The surface this binder covers is an exposed strand and its neighbouring helix and loops on a DUF982 domain-containing protein from an unclassified Rhizobium. The binder is a nanobody, numbered sequentially along its chain. Every structure and outcome here is a computer prediction, and nothing has been measured.

Target sequence: MDPKRWSRPIYFQASRYGEFRTVTNTSEAATALNTAWPIDRGRSLKTAKRTCQQVLSGKRPPSEARNAFIAAAVEANVYVKER

Starting nanobody: QVQLQESGGGLVQAGGSLTLSCAVSGLTIRIALIGWFRQAPGKEREFVAAIDGNDGDTYYTDSVKGRFTISRDNAKNTVFLQMNSLKPEDTAVYYCAALKLVLEDRIRRAESYKYWGQGTQVTVSS

Structure prediction before any mutation:
């Protein structure tokens, strides 16, 4: 499966007490959103999960998943840094 | 619940130095970008400098490069702005602010910062 790479990776704190991770592609973003995400519900979280699925199926460009992931991280009050 | 408190402002002669402090509570700076902005009378708030508490990366506006140094003490949850070679045009109210979203197009924009201090006056006399 094509992971749908991002031109600029995102470094983020995976949980309040968790490790920092680097996300370089849509597949990695989808995994982070669906496992161990700091909150279990939210409008931006729901949108990011859906957008990642659409990108992975080739329906939307990878940049939209990256933007949606950032919005979900903001909603979850998670530190995010563009690398 | 997040609070930022600036201190260290005052009156100084041109060529002089000041150190500003930004004490942060309710948020660990280890996971935030702490920025300094300044606002002169009749002007808009402008970006001065920022430091990422996580990795120590620093950012400066061109007019302060080589004169100002931003630093942090994560144990004290405090950020410092060392201002050297001060000029009358540095006169302003200086504000510290916090941002968790460290993106290239957001770091220098005041509207991107969620938490703000009350400001400290810096006056540089000629």
């Amino acid at each position: 499966m094509d992971p749908k790479r991002w031109s600029r990776p995102i470094y983020f704190q995976a949980s309040r007490y968790g490790e920092f991770r680097t996300v370089t592609n849509t597949s990695e973003a989808a995994t982070a959103l669906n496992t161990a995400w700091p909150i279990d519900r939210g409008r931006s979280l729901k949108t990011a999960k859906r957008t990642c699925q659409q990108v992975l199926s080739g329906k939307r460009p990878p940049s939209e998943a990256r933007n949606a992931f950032i919005a979900a991280a903001v909603e979850a009050n998670v530190y995010v840094k563009e690398r | 619940q997040v609070q930022l408190q600036e201190s260290g402002g005052g009156l100084v002669q041109a060529g002089g130095s000041l150190t500003l402090s930004c004490a942060v509570s309710g948020l660990t700076i280890r996971i935030a970008l702490i920025g300094w902005f300044r606002q002169a009378p009749g002007k808009e708030r402008e970006f001065v400098a920022a430091i990422d508490g996580n990795d120590g990366d620093t950012y400066y506006t061109d007019s302060v490069k080589g004169r100002f140094t931003i630093s942090r003490d994560n144990a004290k949850n405090t950020v410092f702005l060392q201002m050297n070679s001060l000029k009358p045009e540095d006169t302003a109210v200086y504000y510290c602010a916090a941002l968790k979203l460290v993106l290239e197009d957001r770091i220098r924009r005041a509207e991107s910062y969620k938490y703000w201090g009350q400001g400290t006056q810096v006056t540089v006399s000629s």

At the start, the binder's CDR3 pairs backbone to backbone with the target's Val80 and Glu82 and reaches the helix residues Ile70 and Val74. CDR1 and CDR2 meet the target's Tyr79, while CDR2 aspartates face its Lys81. Each variant is compared with the parent sequence, the best design so far.

The first variant changes CDR3 residues Leu101 to Ser and Leu103 to Met. Leu101 rests on the target's Ile70, Val74 and Val80, and Leu103 on Ile70 and Glu82. Swapped into the parent sequence, the pair boosts predicted binding, and both are kept. Ser101 only grazes the target, while Met103 adds contact with its Val80 and Lys81. Flexible methionine may fit the strand better, though the changes are not separated here.

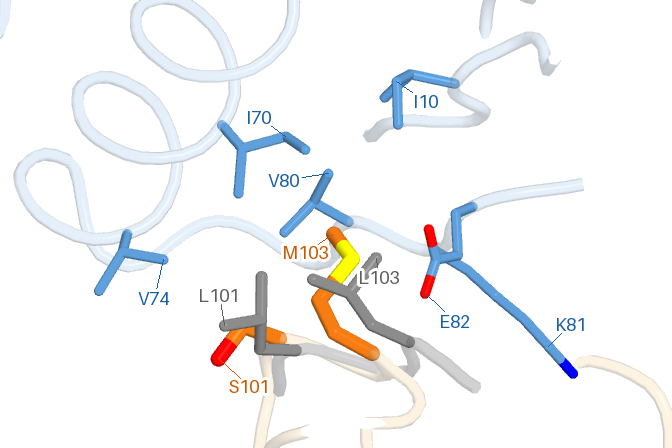
Leu101 to Ser and Leu103 to Met near target Ile70, Val74 and Val80, with old side chains gray, new ones orange and target residues blue. Only one of the repeated predictions is pictured each time, with dashes for its possible hydrogen bonds; only those that persist from model to model count as bonds in the text.

Next come Asp57 to Asn in CDR2 and Tyr115 to Trp in CDR3. Asp57 forms a salt bridge with the target's Lys81, and Tyr115 hydrogen-bonds to its Asn77. The predicted binding call is a loss. Neutral Asn57 makes no lasting contact, and Trp115 lies against Asn77 without the hydrogen bond. Either missing polar interaction could be responsible.

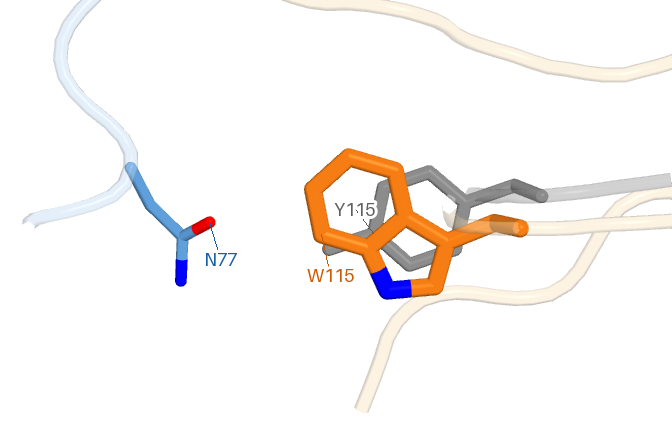
Tyr115 to Trp beside target Asn77.

Another variant combines Asn54 to Met, in CDR2 against the target's Tyr79, with Tyr115 to His at the Asn77 contact. Predicted affinity falls. Met54 spreads onto the target's Tyr11 and Phe20, but His115 loses touch with the target. The extra hydrophobic contact apparently cannot offset the pair's costs.

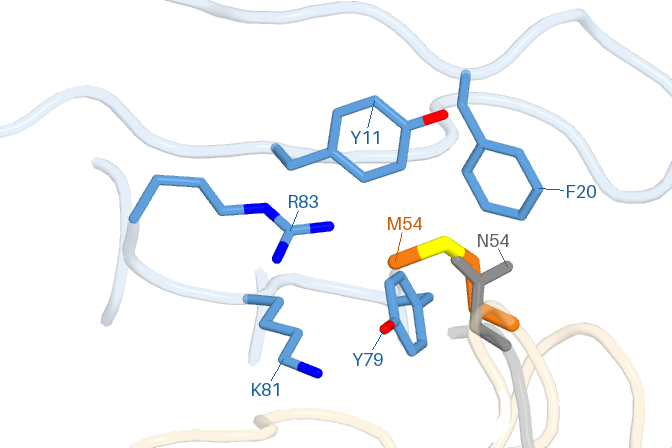
Asn54 to Met among target Tyr11, Phe20 and Tyr79.

Tyr59, in CDR2, brushes the target's Lys81. It changes to Arg, while Tyr115, the partner of target Asn77, changes to Pro. The direction of predicted binding is steeply downward, and no reliable complex emerges. Arginine might repel Lys81, and proline both removes the hydroxyl and constrains the backbone.

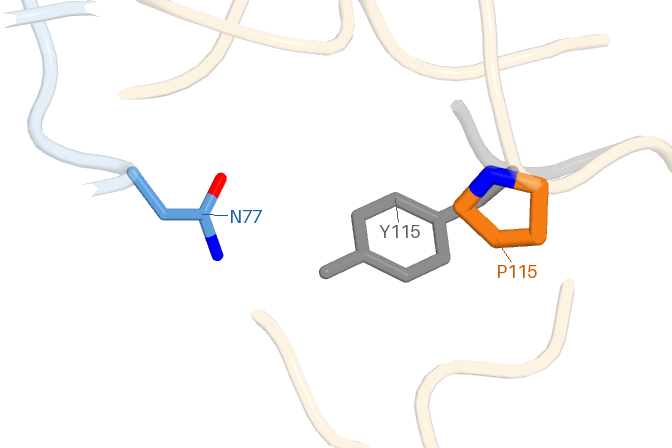
Tyr115 to Pro near target Asn77, with the variant overlaid on the parent's pose.

Tyr115 to Leu alters the residue bonded to the target's Asn77 on its own. The takeaway is that modelled binding deteriorates sharply, leaving the binder's placement uncertain. Leucine has neither ring nor hydroxyl. Since the Trp and His variants still dock, an aromatic ring probably matters here.

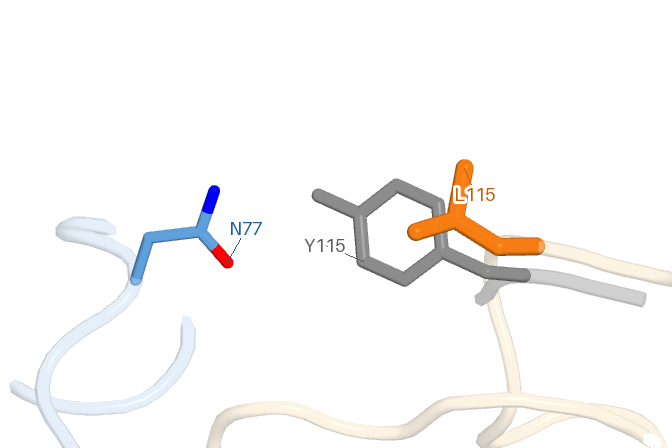
Tyr115 to Leu beside target Asn77.

Asn54 to Ile comes with Glu104 to His in CDR3. Asn54 lies on the target's Tyr79, and Glu104 skims its Glu82. In the parent sequence, these changes severely impair predicted binding, with no dependable docking. Branched isoleucine may strain the CDR2 turn, but His104 could equally be the cause.

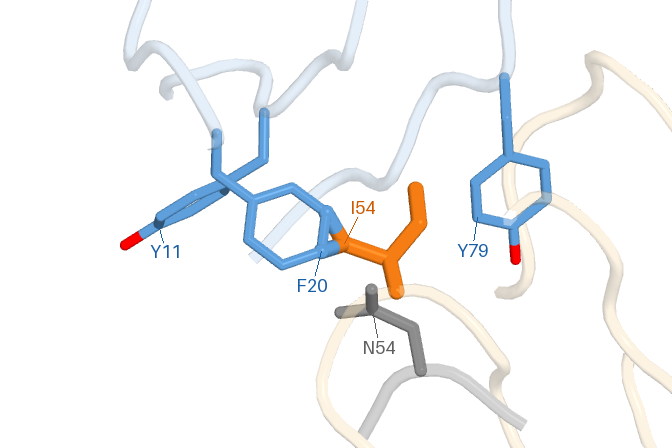
Asn54 to Ile near target Tyr11, Phe20 and Tyr79.

Ser101 to Tyr enlarges a residue that only grazes the target's Val74 and Val80. The computed call is a large loss. The ring sits against both valines, but the binder's Met103 comes off target Val80 and Lys81. Bulk here seems to displace a useful neighbour.

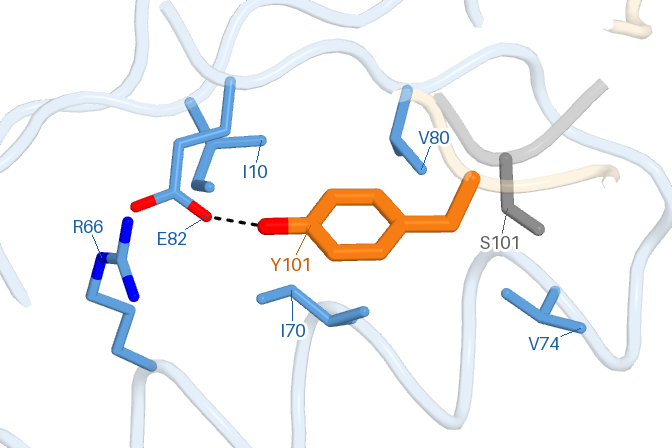
Ser101 to Tyr near target Ile70, Val74 and Val80.

Ile31 to Arg, in CDR1, is paired with Val102 to Ile, in CDR3. Ile31 lightly touches the target's Gln13, Phe20 and Tyr79. Val102 lies against Tyr79 and Lys81 and bonds through its backbone to Val80. Predicted affinity drops steeply, and the model finds no convincing arrangement. Either a new charge in CDR1 or crowding at the paired strand could explain it.

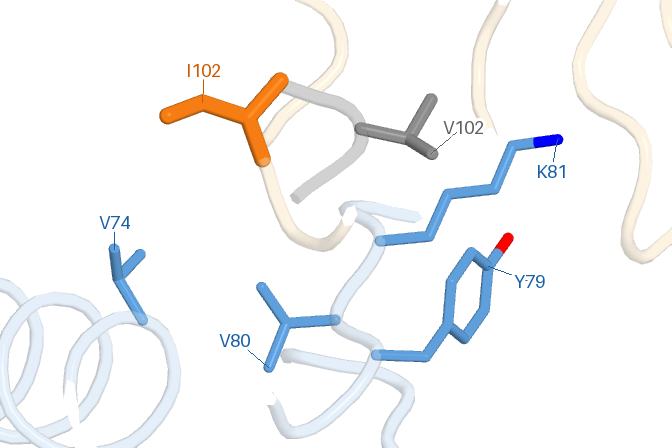
Val102 to Ile beside target Tyr79, Val80 and Lys81.

Ser101 to Gly removes the small side chain near the target's Val74 and Val80. Predicted binding moves upward, and glycine joins the parent sequence. Gly101 itself makes little contact, but the binder's Ile31 settles on target Asn77 and Tyr79, and its Lys100 shifts a hydrogen bond from the backbone of Asn77 to that of Val74. Glycine's small size and backbone freedom probably let the loop reseat.

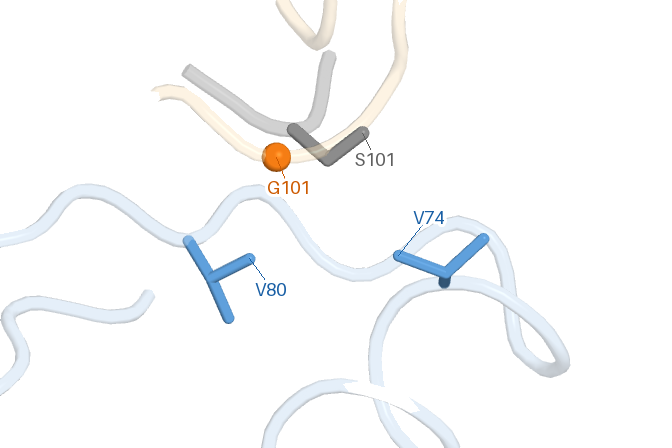
Ser101 to Gly near target Val74 and Val80.

Now Tyr59 changes to Asn and Val102 to Thr. In this parent, Tyr59 hydrogen-bonds to the target's Lys81, while Val102 rests on that lysine and pairs with the backbone of Val80 and Glu82. Modelled binding deteriorates greatly, without a trustworthy pose. Asparagine may be too short to reach Lys81, and threonine puts a hydroxyl where valine offers a methyl group.

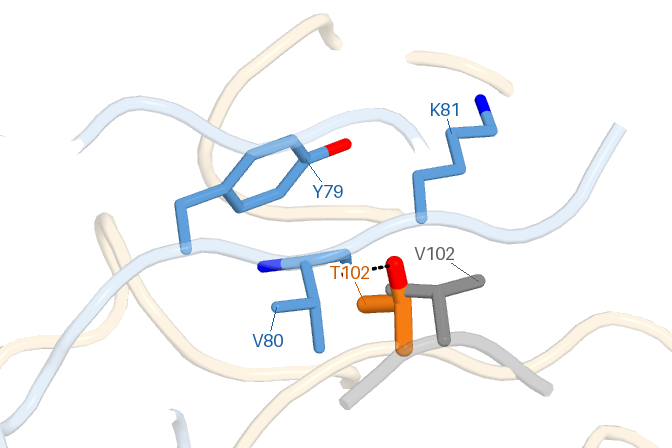
Val102 to Thr beside target Tyr79, Val80 and Lys81.

Arg30 to Asp and Ile31 to Glu make CDR1 more acidic. Arg30 sits at the fringe of the target's Arg16 and Tyr79, and Ile31 rests on Asn77 and Tyr79. Introduced together, they badly impair predicted binding, and docking becomes uncertain. Any attraction to Arg16 may be outweighed by placing a carboxylate at a hydrophobic contact.

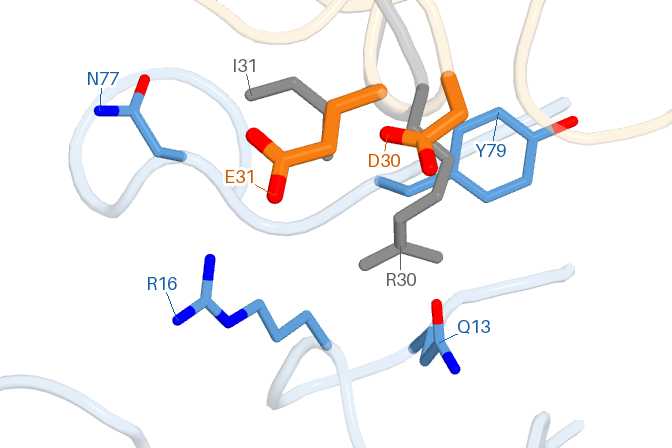
Arg30 to Asp and Ile31 to Glu near target Arg16, Asn77 and Tyr79, overlaid on the parent's pose.

Ala32 to Leu, in CDR1, accompanies Glu104 to Arg. Ala32 has no regular target contact, and Glu104 makes a backbone hydrogen bond to the target's Glu82. The predicted call is a gain, so both carry forward. Leu32 stays off the target, while Arg104 keeps the bond and lies along target Glu82 and Arg8. Replacing an acid near Glu82 plausibly helps despite the like charge of Arg8, although Leu32 may contribute by shaping its loop.

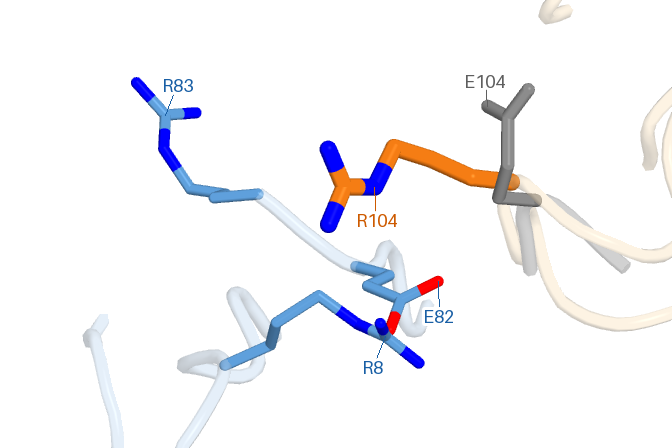
Glu104 to Arg among target Arg8, Glu82 and Arg83.

Ile31 to Phe replaces the side chain resting on the target's Asn77 and Tyr79. Predicted affinity suffers a large loss. The ring turns to target Gln13, Gly18 and Phe20, and the binder's Met103 loses target Ile10 and Lys81. Phenylalanine seems too large for isoleucine's place, with effects reaching CDR3.

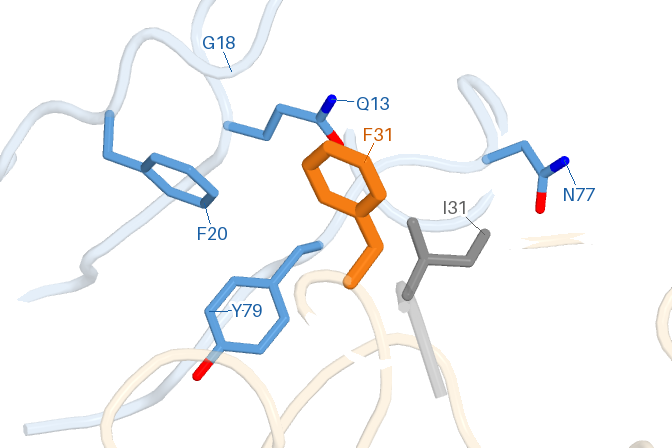
Ile31 to Phe among target Gln13, Gly18, Phe20, Asn77 and Tyr79.

The same Ile31 to Phe change, at the Asn77 and Tyr79 contact, is combined with Leu99 to Gln, at a CDR3 position that stays clear of the target. Predicted binding heads downward. The binder shifts, and Phe31 again faces target Gln13, Gly18 and Phe20. The loss is smaller than with Phe31 alone, which contacts do not readily explain, since Gln99 also stays clear.

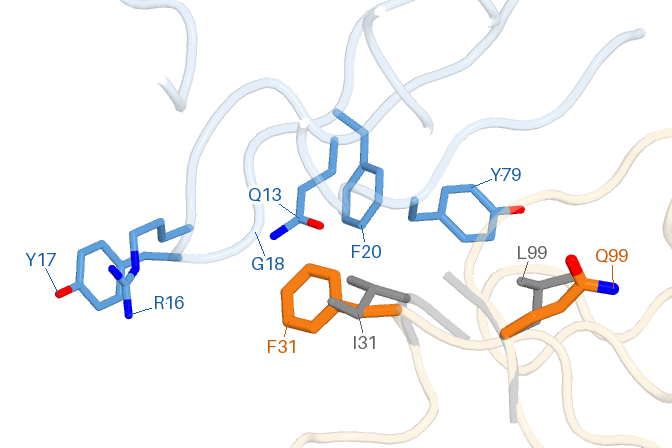
Ile31 to Phe and Leu99 to Gln near target Gln13, Phe20 and Tyr79, with the parent overlaid on the new pose.

Asp52 to Phe replaces a CDR2 residue that hydrogen-bonds to the target's Tyr79 and forms a salt bridge with Lys81. Computed binding deteriorates sharply, and no credible complex forms. A bulky nonpolar ring can supply neither interaction, which likely accounts for the result.

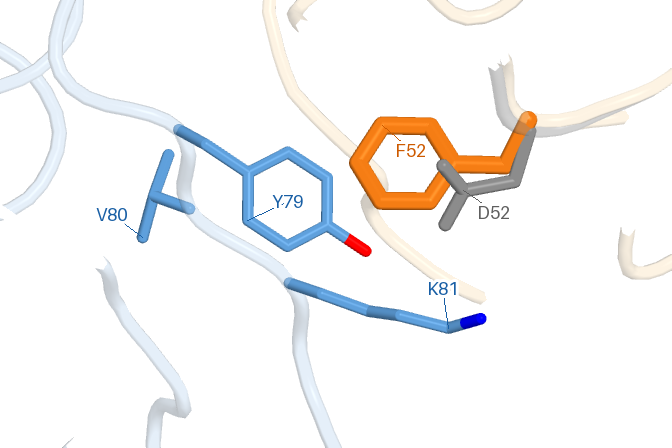
Asp52 to Phe near target Tyr79 and Lys81, overlaid on the parent's pose.

Gly101 to Ser and Met103 to Leu restore earlier residues. Gly101 just brushes the target's Val80, whereas Met103 spans Ile10, Ile70, Val80, Lys81 and Glu82. Swapped into the parent sequence, the pair impairs predicted binding. The pose moves, Leu103 retains only target Ile70 and Glu82, and the binder's Ile31 leaves Asn77 and Tyr79. That thinner packing is a plausible cause.

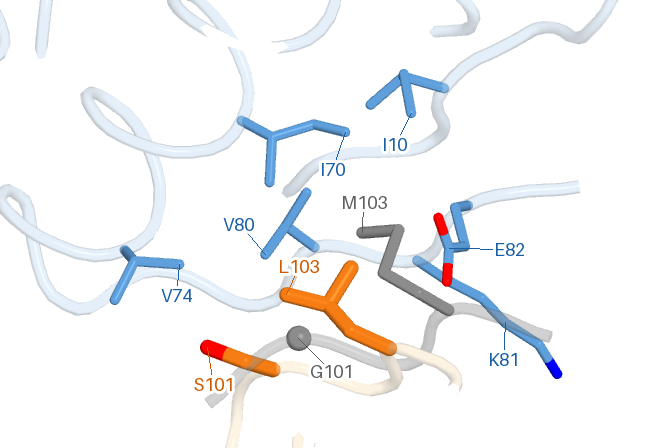
Gly101 to Ser and Met103 to Leu near target Ile10, Ile70, Val74 and Val80.

Met103 to Leu alone isolates the side chain bridging the target's Ile10, Ile70 and strand. The predicted call is a large loss. The binder shifts, and Leu103 misses target Ile10 and Lys81, suggesting that methionine's unbranched reach matters. The milder loss with Ser101 present also suggests that the two positions influence each other.

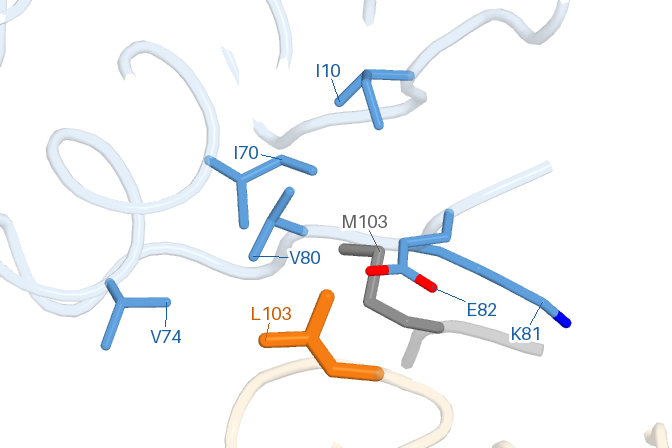
Met103 to Leu among target Ile10, Ile70, Val80, Lys81 and Glu82.

Ile31 to Phe and Met103 to Leu together alter the contact with target Asn77 and Tyr79 and the one spanning Ile10 to the strand. Predicted affinity falls heavily. In a shifted pose, Phe31 again turns toward target Phe20 and Leu103 again misses Ile10 and Lys81. Neither appears to compensate for the other.

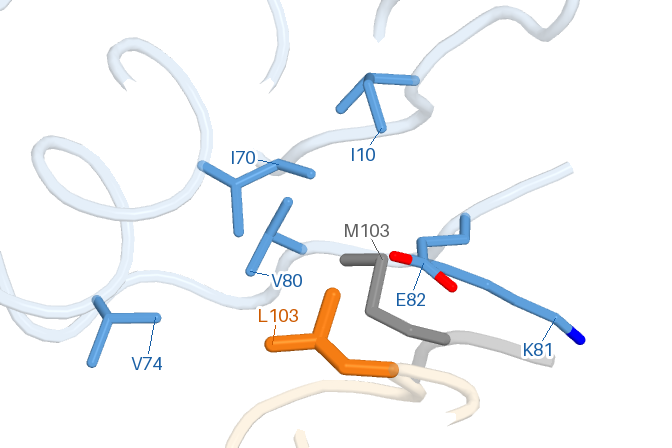
Met103 to Leu near target Ile10, Ile70 and Val80.

Val102 to Tyr changes the residue that lies on the target's Lys81 and pairs with the backbone of Val80 and Glu82. Predicted binding turns sharply downward. Tyr102 gains a hydrogen bond to Lys81 but loses the backbone bond to Val80, and the binder's Met103 leaves target Ile10, Val80 and Lys81. The ring probably pries the paired strands apart.

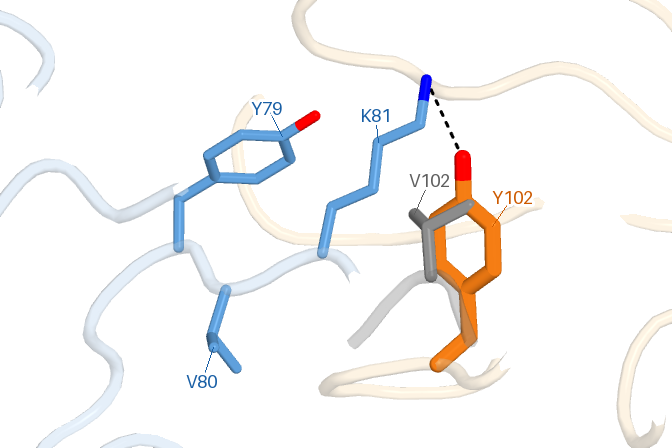
Val102 to Tyr beside target Tyr79, Val80 and Lys81.

The best design overall carries Ala32 to Leu, Leu101 to Gly, Leu103 to Met and Glu104 to Arg. It has a confidently modelled interface and is predicted to bind far better than the start.

Final nanobody: QVQLQESGGGLVQAGGSLTLSCAVSGLTIRILLIGWFRQAPGKEREFVAAIDGNDGDTYYTDSVKGRFTISRDNAKNTVFLQMNSLKPEDTAVYYCAALKGVMRDRIRRAESYKYWGQGTQVTVSS

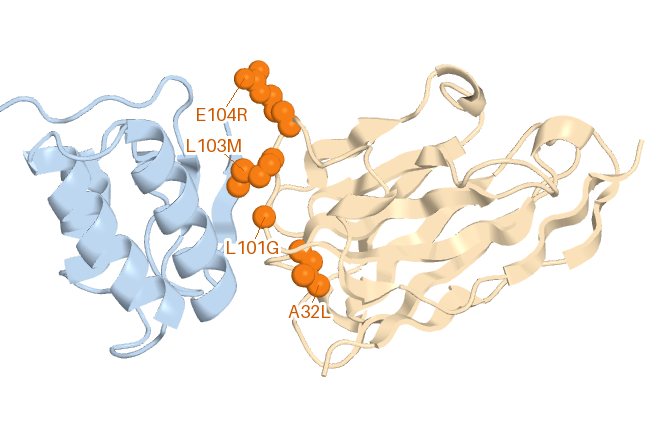
The final complex, with the target pale blue, the binder pale orange and side chains that differ from the start as orange spheres.

The predictions favor a CDR3 that pairs closely with the target's Val80 and Glu82. That calls for a compact valine at binder position 102, a very small residue at 101, and methionine at 103 to reach the target's Ile10 and Ile70. Arginine at 104 is favored, though only seen alongside Leu32.

Around the target's Tyr79 and Lys81, the predictions favor keeping the binder's Ile31, Asn54 and acidic cluster of Asp52, Asp55 and Asp57, with the most direct evidence for Ile31 and Asp52. Tyr115 is also worth retaining, as every variant replacing it fares worse. The changes to avoid are large rings at binder positions 31, 52, 101 and 102, leucine at 103 or 115, and probably charge at 31. On this surface, new contacts are not expected to help when they unseat the strand pairing or the packing beside it.